Substitutions in a nanobody against Amaricoccus SdhE

The surface covered by the starting nanobody (VHH) was a largely helical face of the FAD assembly factor SdhE from Amaricoccus, with a hydrophobic middle and charged edges. All structures and binding outcomes here were computed, not measured, and experiments might disagree with them.

Target: MDDATRLKRLRIRAWRRGIRELDLLLGPYADAQVAVVPQTEVFERMLSENDTEVYDWFMERTSAPEEYLDLVFKIREFHGKQPIGFPQ

Starting binder: QVQLQESGGGLVQAGGSLRLSCAASGSTSSIDWYGWYRQAPGKQRELVAVIMSFGTYYADSVKGRFTISRDNAKNTVYLQMDSLRPEDTAVYYCNAVSGGGRRQEYWGQGTQVTVSS

The predicted pose of the binder on its target:
């Protein structure tokens, strides 16, 4: 299986979680970022974790395992970018 | 128990703007996500935008035209809709999802947006 096919499968897996909220956390990131090889390997392992546990890491209800801390931070940072905002 | 009430819908000409509001009441402290969905006649309901504590997401069809925001003090979520098109005509629904134990999903009754050409 070549790299392009593997990356396409990872993007599909990221969008097809058991929880819609997790689709929206992982899917857009995978579409934008999956081409970076070291993150791809960690990301692939995260996709095999329990969806509820992964979701709770992003909501900061539980701590992510050390191997995922950088990835969780990067995915949260990816989503933290906002279009032109209004004063709150 | 969370109640969601949408407002701000109406009739607008193509190219115009509307701002939808979704007031949340009840046990709102456990809500992880607010979202806007829409459903046009004869079509399935589709996601428009989501806001969470660390970011936002937009459907490709509305990126650059719609902006989701929230006012935590008022427990209110907004959808600013600019450069409206006839294809945006739909009933718009506010959605909220709670976590922290059992996942629960809440929906408003919807507000009609009609964009005339």
């Amino acid at each position: 299986m070549d790299d392009a096919t593997r990356l396409k499968r990872l993007r599909i897996r990221a969008w097809r979680r058991g929880i819609r909220e997790l689709d929206l956390l992982l899917g857009p990131y995978a579409d934008a970022q999956v081409a970076v090889v070291p993150q791809t390997e960690v990301f692939e392992r995260m996709l095999s974790e329990n969806d509820t546990e992964v979701y709770d890491w992003f909501m900061e209800r539980t701590s992510a395992p050390e191997e995922y801390l950088d990835l969780v931070f990067k995915i949260r940072e990816f989503h933290g970018k906002q279009p032109i905002g209004f004063p709150q | 128990q969370v109640q969601l009430q949408e407002s701000g819908g109406g009739l607008v000409q193509a190219g115009g703007s509307l701002r939808l509001s979704c007031a949340a009441s009840g046990s709102t402290s456990s809500i992880d996500w607010y979202g806007w969905y829409r459903q046009a006649p004869g079509k399935q309901r589709e996601l428009v935008a989501v806001i969470m504590s660390f970011g936002t997401y937009y459907a490709d069809s509305v990126k650059g035209r719609f902006t989701i925001s929230r006012d935590n003090a008022k427990n209110t979520v907004y959808l600013q809709m600019d450069s409206l098109r006839p294809e945006d005509t739909a009933v718009y629904y506010c959605n909220a999802v709670s976590g922290g134990g059992r996942r629960q999903e809440y929906w408003g009754q919807g507000t009609q947006v009609t964009v005339s050409s």

The target's Leu24, Leu25, Tyr55 and Met59 formed the middle, bordered by Arg20, Glu21, Arg61 and His79. Numbering was sequential along each chain, with no antibody scheme applied. Each round was compared with the baseline, the best design up to that point.

Round 1. W33Y replaced a binder CDR1 tryptophan that lay against the target's Glu21, Leu24, Leu25 and Tyr55 and hydrogen-bonded to Tyr55. Modeling suggested that, upon W33Y, the binder lost affinity. No reliable binding orientation emerged. The phenol ring may have fitted this site less well than the indole, and the baseline stood.

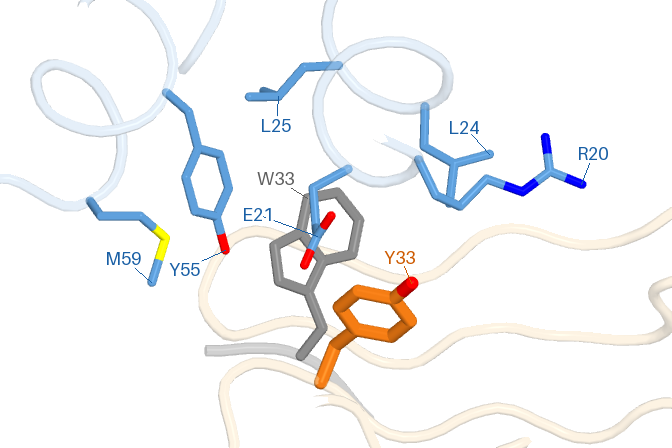
W33Y beside target Glu21, Leu24, Leu25 and Tyr55, with the old side chain gray, the new one orange and target residues blue. The close-ups each come from a single predicted structure, whose polar contacts are dashed; a bond that most other predictions lack is treated as absent in the text.

Round 2. Y58F removed the hydroxyl from a CDR2 residue with no persistent target contact. In the Y58F variant, the predicted interaction was preserved. The binder shifted, and Phe58 grazed the target's Phe86. The hydroxyl apparently contributed little at this stage, and the baseline kept Tyr58.

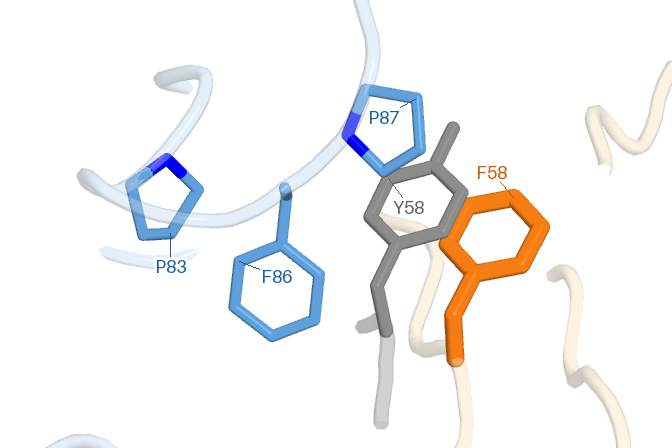
Y58F near target Pro83, Phe86 and Pro87.

Round 3. W33M exchanged the tryptophan touching the target's Glu21, Leu24, Leu25 and Tyr55 for a flexible thioether. With W33M in this binder, predicted binding went up. The binder repositioned, setting Met33 against Arg20 and Glu21 and pressing its Arg103 onto Glu21. Binder Met52, Phe54 and Val97 lost packing with Leu25, Arg76 and Glu21, respectively. A pliable chain may have suited this crowded site better than a rigid ring, despite the lost hydrogen bond. W33M entered the baseline.

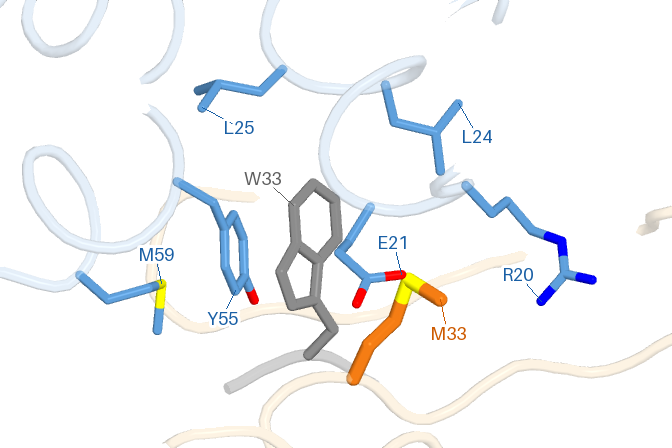
W33M among target Arg20, Glu21, Leu24, Leu25 and Tyr55.

Round 4. V97L/S98R altered CDR3, where Val97 brushed the target's Arg20 and Glu21 and Ser98 had no lasting contact. Relative to the baseline, computed binding persisted essentially unchanged. Leu97 rested on Glu21, while Arg98 found no partner. The binder moved, bringing its Ile51, Ser53 and Arg70 against the target's Phe86, but the added contacts brought no evident benefit. The pair was not kept.

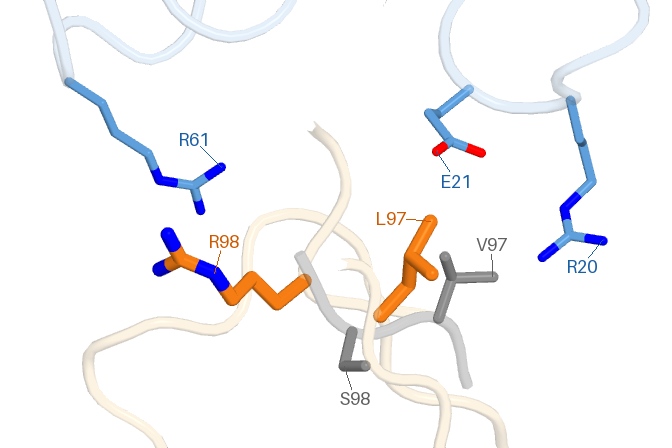
V97L/S98R near target Arg20, Glu21 and Arg61.

Round 5. M33F/S53Y/T56L enlarged Met33, which lay on the target's Arg20 and Glu21, and CDR2 residues Ser53 and Thr56, which skimmed Met59 and Ile84, respectively. The main finding was that the combination weakened the predicted interaction. Phe33 retained only Glu21. Tyr53 met Met59, Glu60 and Phe86, hydrogen-bonding to Glu60 and, backbone to backbone, to Ile84, which Leu56 also touched. In the shifted complex, binder Tyr57 lost Pro28 and Arg103 lost its packing on Glu21. The combined bulk may have displaced useful contacts, and the baseline stood.

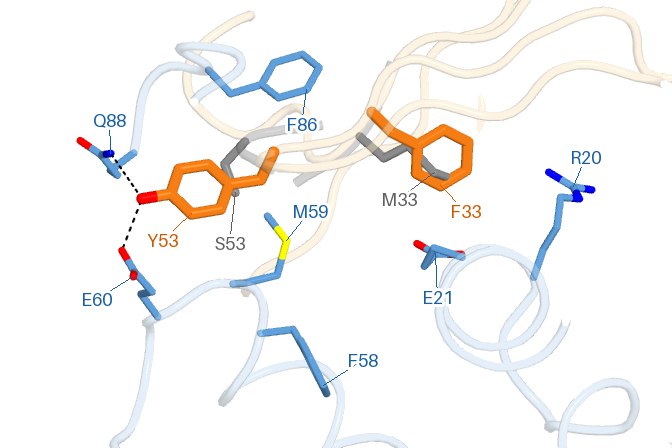
S53Y and M33F with target Arg20, Glu21, Met59, Glu60 and Phe86.

Round 6. A59F put a ring at a CDR2 position that only grazed the target's Phe86. Modeling suggested that the binder retained its affinity. Phe59 made no stable contact, although neighboring Tyr58 gained packing and a hydrogen bond with the target's Gly85. The ring probably lay outside the useful interface, and it was not adopted.

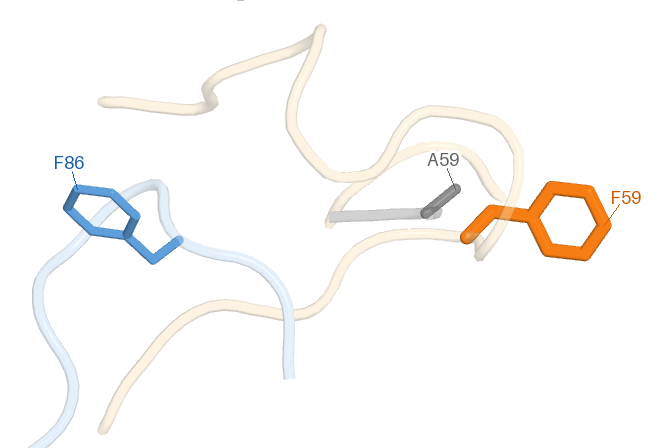
A59F near target Phe86.

Round 7. D32S/S53W/Y58L included CDR1 Asp32, which leaned on the target's Tyr55 and Met59, hydrogen-bonded to Tyr55 and formed a salt bridge with Arg61. Ser53 skimmed Met59, and Tyr58 lay on Ile84. In this variant, the predicted interaction was greatly weakened. The binder could not be placed reliably. Losing the salt bridge was a plausible cause, but so were the two CDR2 changes. None was kept.

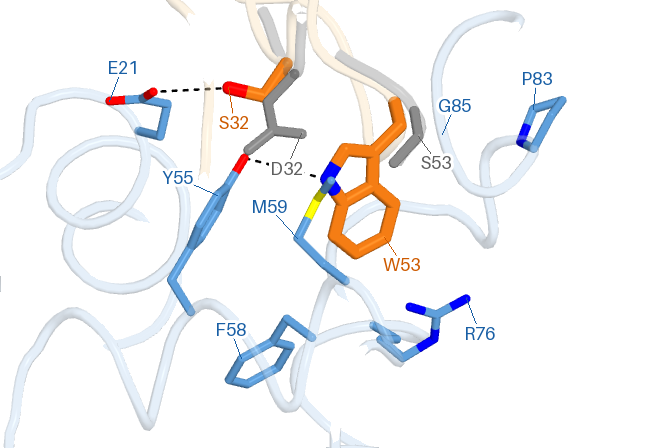
S53W and D32S with target Tyr55, Phe58, Met59 and Arg76.

Round 8. R103N removed a CDR3 arginine that lay along the target's Glu21 and formed a salt bridge with it, while sitting near the like-charged Arg20. With this substitution, predicted binding went down sharply. No dependable arrangement was found. Short, neutral asparagine could not supply the salt bridge, which presumably outweighed any relief from repulsion. Arg103 stayed.

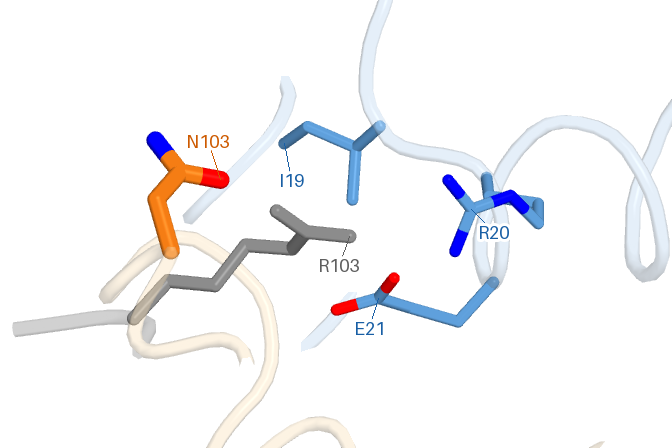
R103N laid onto the earlier design's pose, beside target Ile19, Arg20 and Glu21.

Round 9. D32W/T56E replaced the aspartate engaging the target's Tyr55, Met59 and Arg61, and the threonine brushing Ile84. Against the baseline, computed binding deteriorated. In a shifted complex, Trp32 spread over Glu21, Tyr55, Met59 and Ile84 and still hydrogen-bonded to Tyr55, but the Arg61 salt bridge was gone. Glu56 had no steady partner. Broader packing seemingly failed to repay the lost charge pairing, though Glu56 may have contributed. Both were dropped.

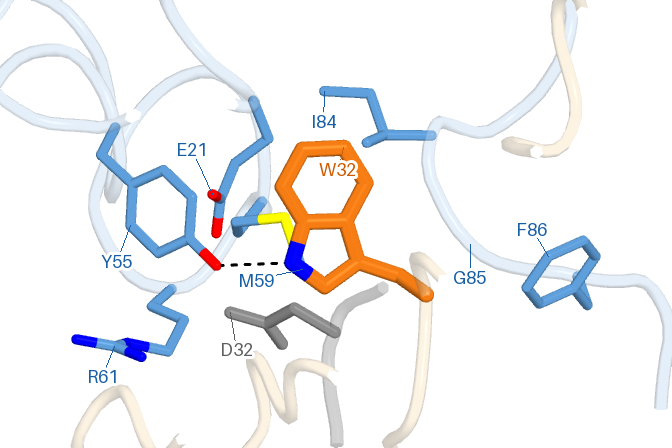
D32W with target Glu21, Tyr55, Met59, Arg61 and Ile84.

Round 10. D32E/V97T/G100N lengthened the acid paired with the target's Arg61. It also changed Val97, lightly touching Arg20 and Glu21, and CDR3 Gly100, lightly touching Arg61. The point to note was a much weaker predicted interaction. No trustworthy complex resulted, even with the negative charge conserved. Aspartate's exact reach may have mattered, or the CDR3 changes may have disturbed that loop. The baseline stood.

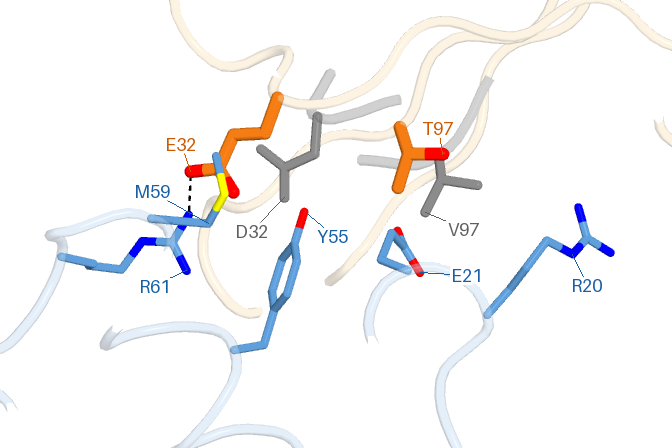
D32E and V97T near target Arg20, Glu21, Tyr55 and Arg61.

Round 11. D32R/G100T/E105I changed Asp32 and Gly100, both by the target's Arg61, and CDR3 Glu105, which formed a salt bridge with Arg20. Modeling suggested that the binder lost a great deal of affinity. Its placement was unresolved. Removing both acids and putting a positive charge near Arg61 likely spoiled the charge match, though no substitution was isolated. All were discarded.

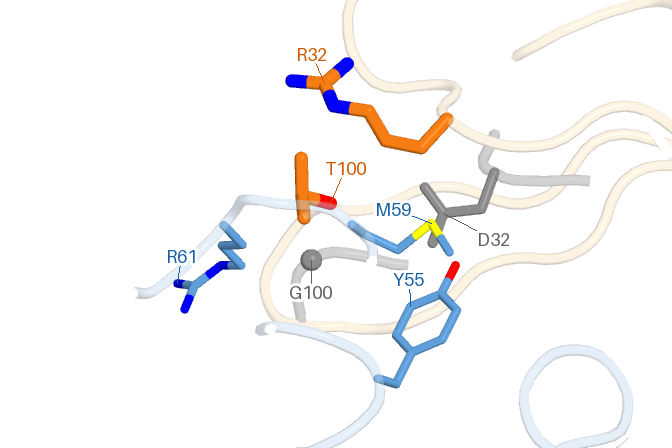
D32R and G100T near target Tyr55, Met59 and Arg61.

Round 12. Y57I/G101S replaced CDR2 Tyr57, which touched the target's Leu24, Pro28, His79 and Phe86 and hydrogen-bonded to His79 and the Leu24 backbone. CDR3 Gly101 had no regular contact. In this variant, the predicted interaction was greatly strengthened. Ile57 kept Leu24 and His79, and Ser101 grazed Thr52 and Asp56. The binder reseated, with Met33 and Met52 gaining Leu25 and Met52 also gaining His79. Packing of Met33 on Arg20, Val50 on Leu24 and Arg103 on Glu21 lapsed. The smaller isoleucine may have let the methionines settle onto the hydrophobic middle, but Ser101 could have shared the credit. Both entered the baseline.

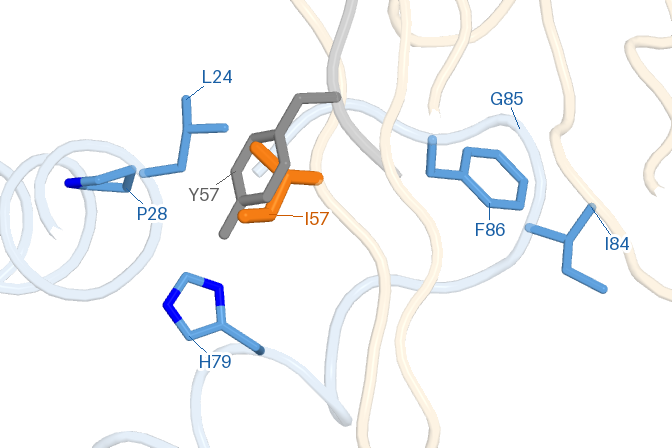
Y57I with target Leu24, Pro28, His79 and Phe86.

Round 13. T56A/V97L/Q104R changed Thr56, now backbone-bonded to the target's His79, Val97, now resting on Glu21, and CDR3 Gln104, which had no steady contact. With these substitutions, predicted binding went up. Ala56 kept the backbone bond and met Ile84, Leu97 stayed on Glu21, and Arg104 found no partner. Binder Ile51 gained Ile84, Tyr58 gained Gln82 and a hydrogen bond to the Pro83 backbone, and Glu105 was no longer close to the like-charged Glu21. A smaller residue 56 perhaps let CDR2 approach the target's loop, although the effects were inseparable. All three were carried forward.

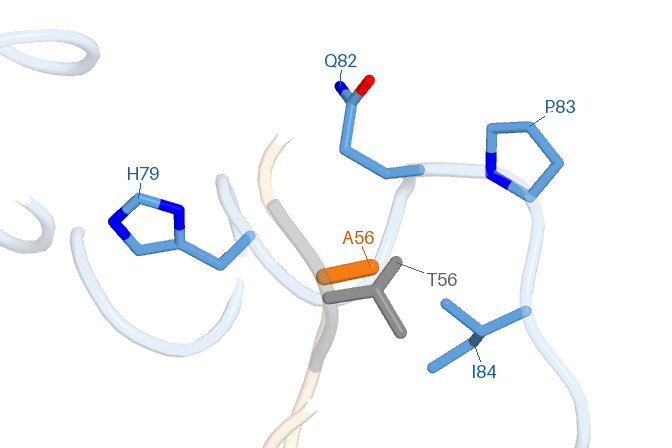
T56A beside target His79, Gln82, Pro83 and Ile84.

Round 14. S98Y placed an aromatic ring at a CDR3 position lacking persistent contact. Relative to the baseline, computed binding held about level. Tyr98 lay against the target's Arg61, the binder's Gly100 backbone hydrogen-bonded to Glu21, and Ser101 met Thr52. These contacts may have been too peripheral to matter, and Ser98 remained.

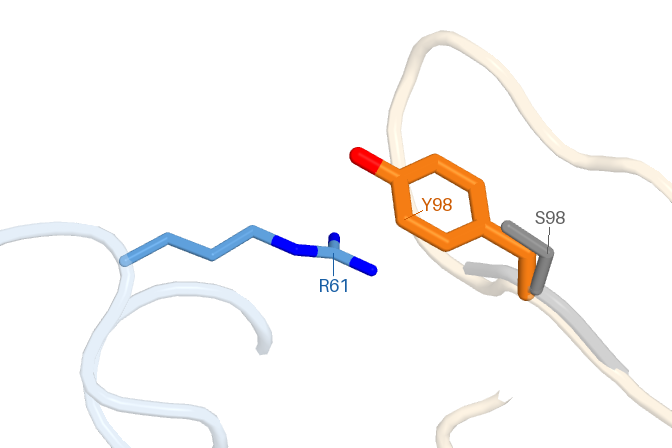
S98Y beside target Arg61.

Round 15. D32T/Y58N/G99Y changed Asp32, on the target's Tyr55, Met59 and Arg61, and Tyr58, on Gln82 and Pro83. It also replaced CDR3 Gly99, whose backbone hydrogen-bonded to Arg61. The key result was that the set greatly weakened the predicted interaction. Thr32 kept Tyr55 and Met59 without the salt bridge, and Asn58 merely brushed Pro83 and Phe86. Tyr99 touched Glu21, Tyr55 and Arg61 and hydrogen-bonded to Glu21, but lost the backbone bond. Binder Met33 left Leu25, while Val50 regained Leu24. Loosening the hold on both Arg61 and Pro83 probably cost more than was gained. The baseline stood.

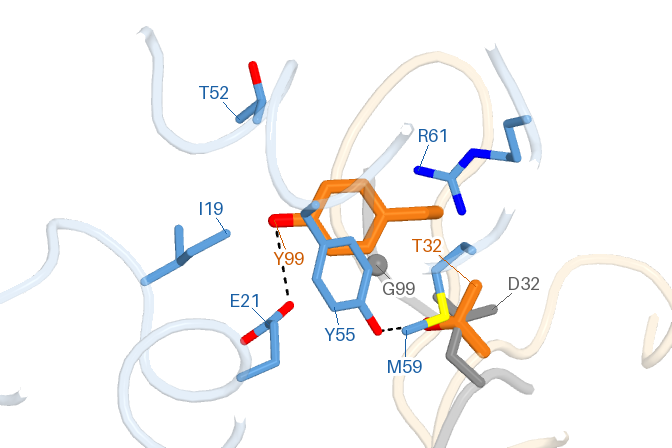
D32T and G99Y with target Glu21, Tyr55, Met59 and Arg61.

Round 16. S30A/G55L/Y58D altered CDR1 Ser30, grazing the target's Arg61, CDR2 Gly55, grazing His79, Gly80 and Ile84, and Tyr58, engaging Gln82 and Pro83. Modeling suggested a large loss of affinity. No credible orientation remained. Leucine may have crowded the glycine turn, and aspartate lacked the ring that had lain along the target's loop. None was retained.

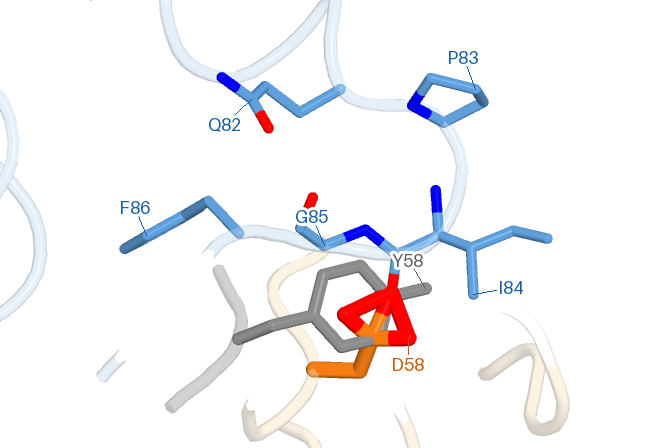
Y58D near target Gln82, Pro83 and Ile84.

Round 17. S98Y/R102G changed two CDR3 residues without lasting target contacts. In this variant, the predicted interaction was preserved. Tyr98 again met the target's Arg61, and Gly102 had no partner. The binder's Gly100 backbone bonded to Glu21, and framework Tyr37 settled against Arg20. Given round 14, Arg102 appeared dispensable, unlike Arg103. The baseline was unchanged.

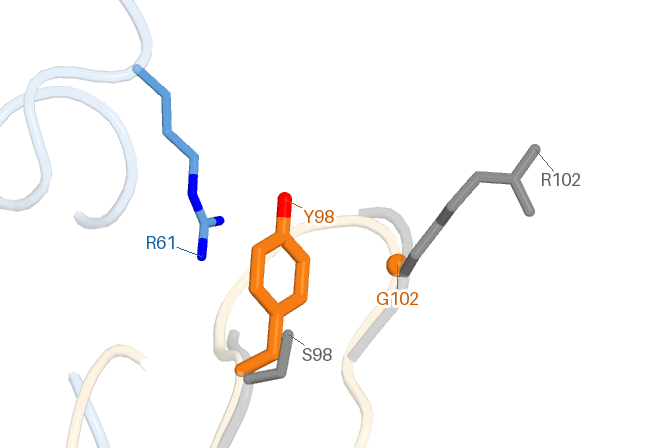
S98Y/R102G near target Arg61.

Round 18. M33A/F54Y/S101A changed Met33, on the target's Glu21 and Leu25, and CDR2 Phe54, nestled among Leu25, Met59, Arg76 and His79. Ser101 by then had no steady contact. With these substitutions, predicted binding went down steeply. The binder had no well-defined position. Alanine at 33 may have left a gap, or the added hydroxyl may have fitted poorly in the Phe54 site. The set was discarded.

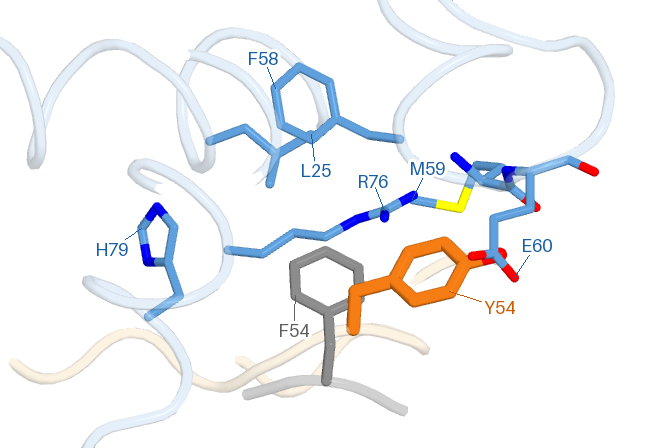
F54Y among target Leu25, Met59, Arg76 and His79.

The best design was the round 13 baseline, carrying W33M/T56A/Y57I/V97L/G101S/Q104R. Its interface was modeled with confidence, and it was predicted to bind far better than the start.

Final binder: QVQLQESGGGLVQAGGSLRLSCAASGSTSSIDMYGWYRQAPGKQRELVAVIMSFGAIYADSVKGRFTISRDNAKNTVYLQMDSLRPEDTAVYYCNALSGGSRRREYWGQGTQVTVSS

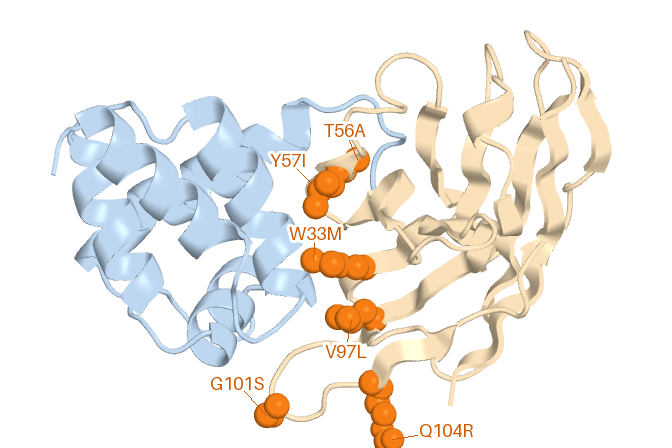
The whole final complex, with the target pale blue, the binder pale orange and side chains that differ from the start as orange spheres.

For the target's Leu24, Leu25, Met59 and His79, the predictions favored hydrophobic cover from binder Met33, Met52, Phe54 and Ile57. Flexible methionine did better at 33 than tryptophan or tyrosine. The best design also had a small residue at 56, backbone-bonded to His79, with Ile51 and aromatic Tyr58 along the target's Gln82 to Ile84 loop. Support for Ile57 and Ala56 came only from combined substitutions.

At the edges, the predictions favored complementary charge: binder Arg103 for the target's Glu21, Asp32 for Arg61 and Tyr55, and Glu105 for Arg20, aided by hydrogen bonds from Tyr37 to Arg20 and the Gly99 backbone to Arg61. The case for Arg103 was the most direct. Every variant replacing Asp32 fared worse, though each carried other changes. The predictions argued against giving up these charge pairs, and against combinations that added bulk at 53 or 55 or removed the ring at 58. Larger side chains at 59 and 98 brought no predicted gain.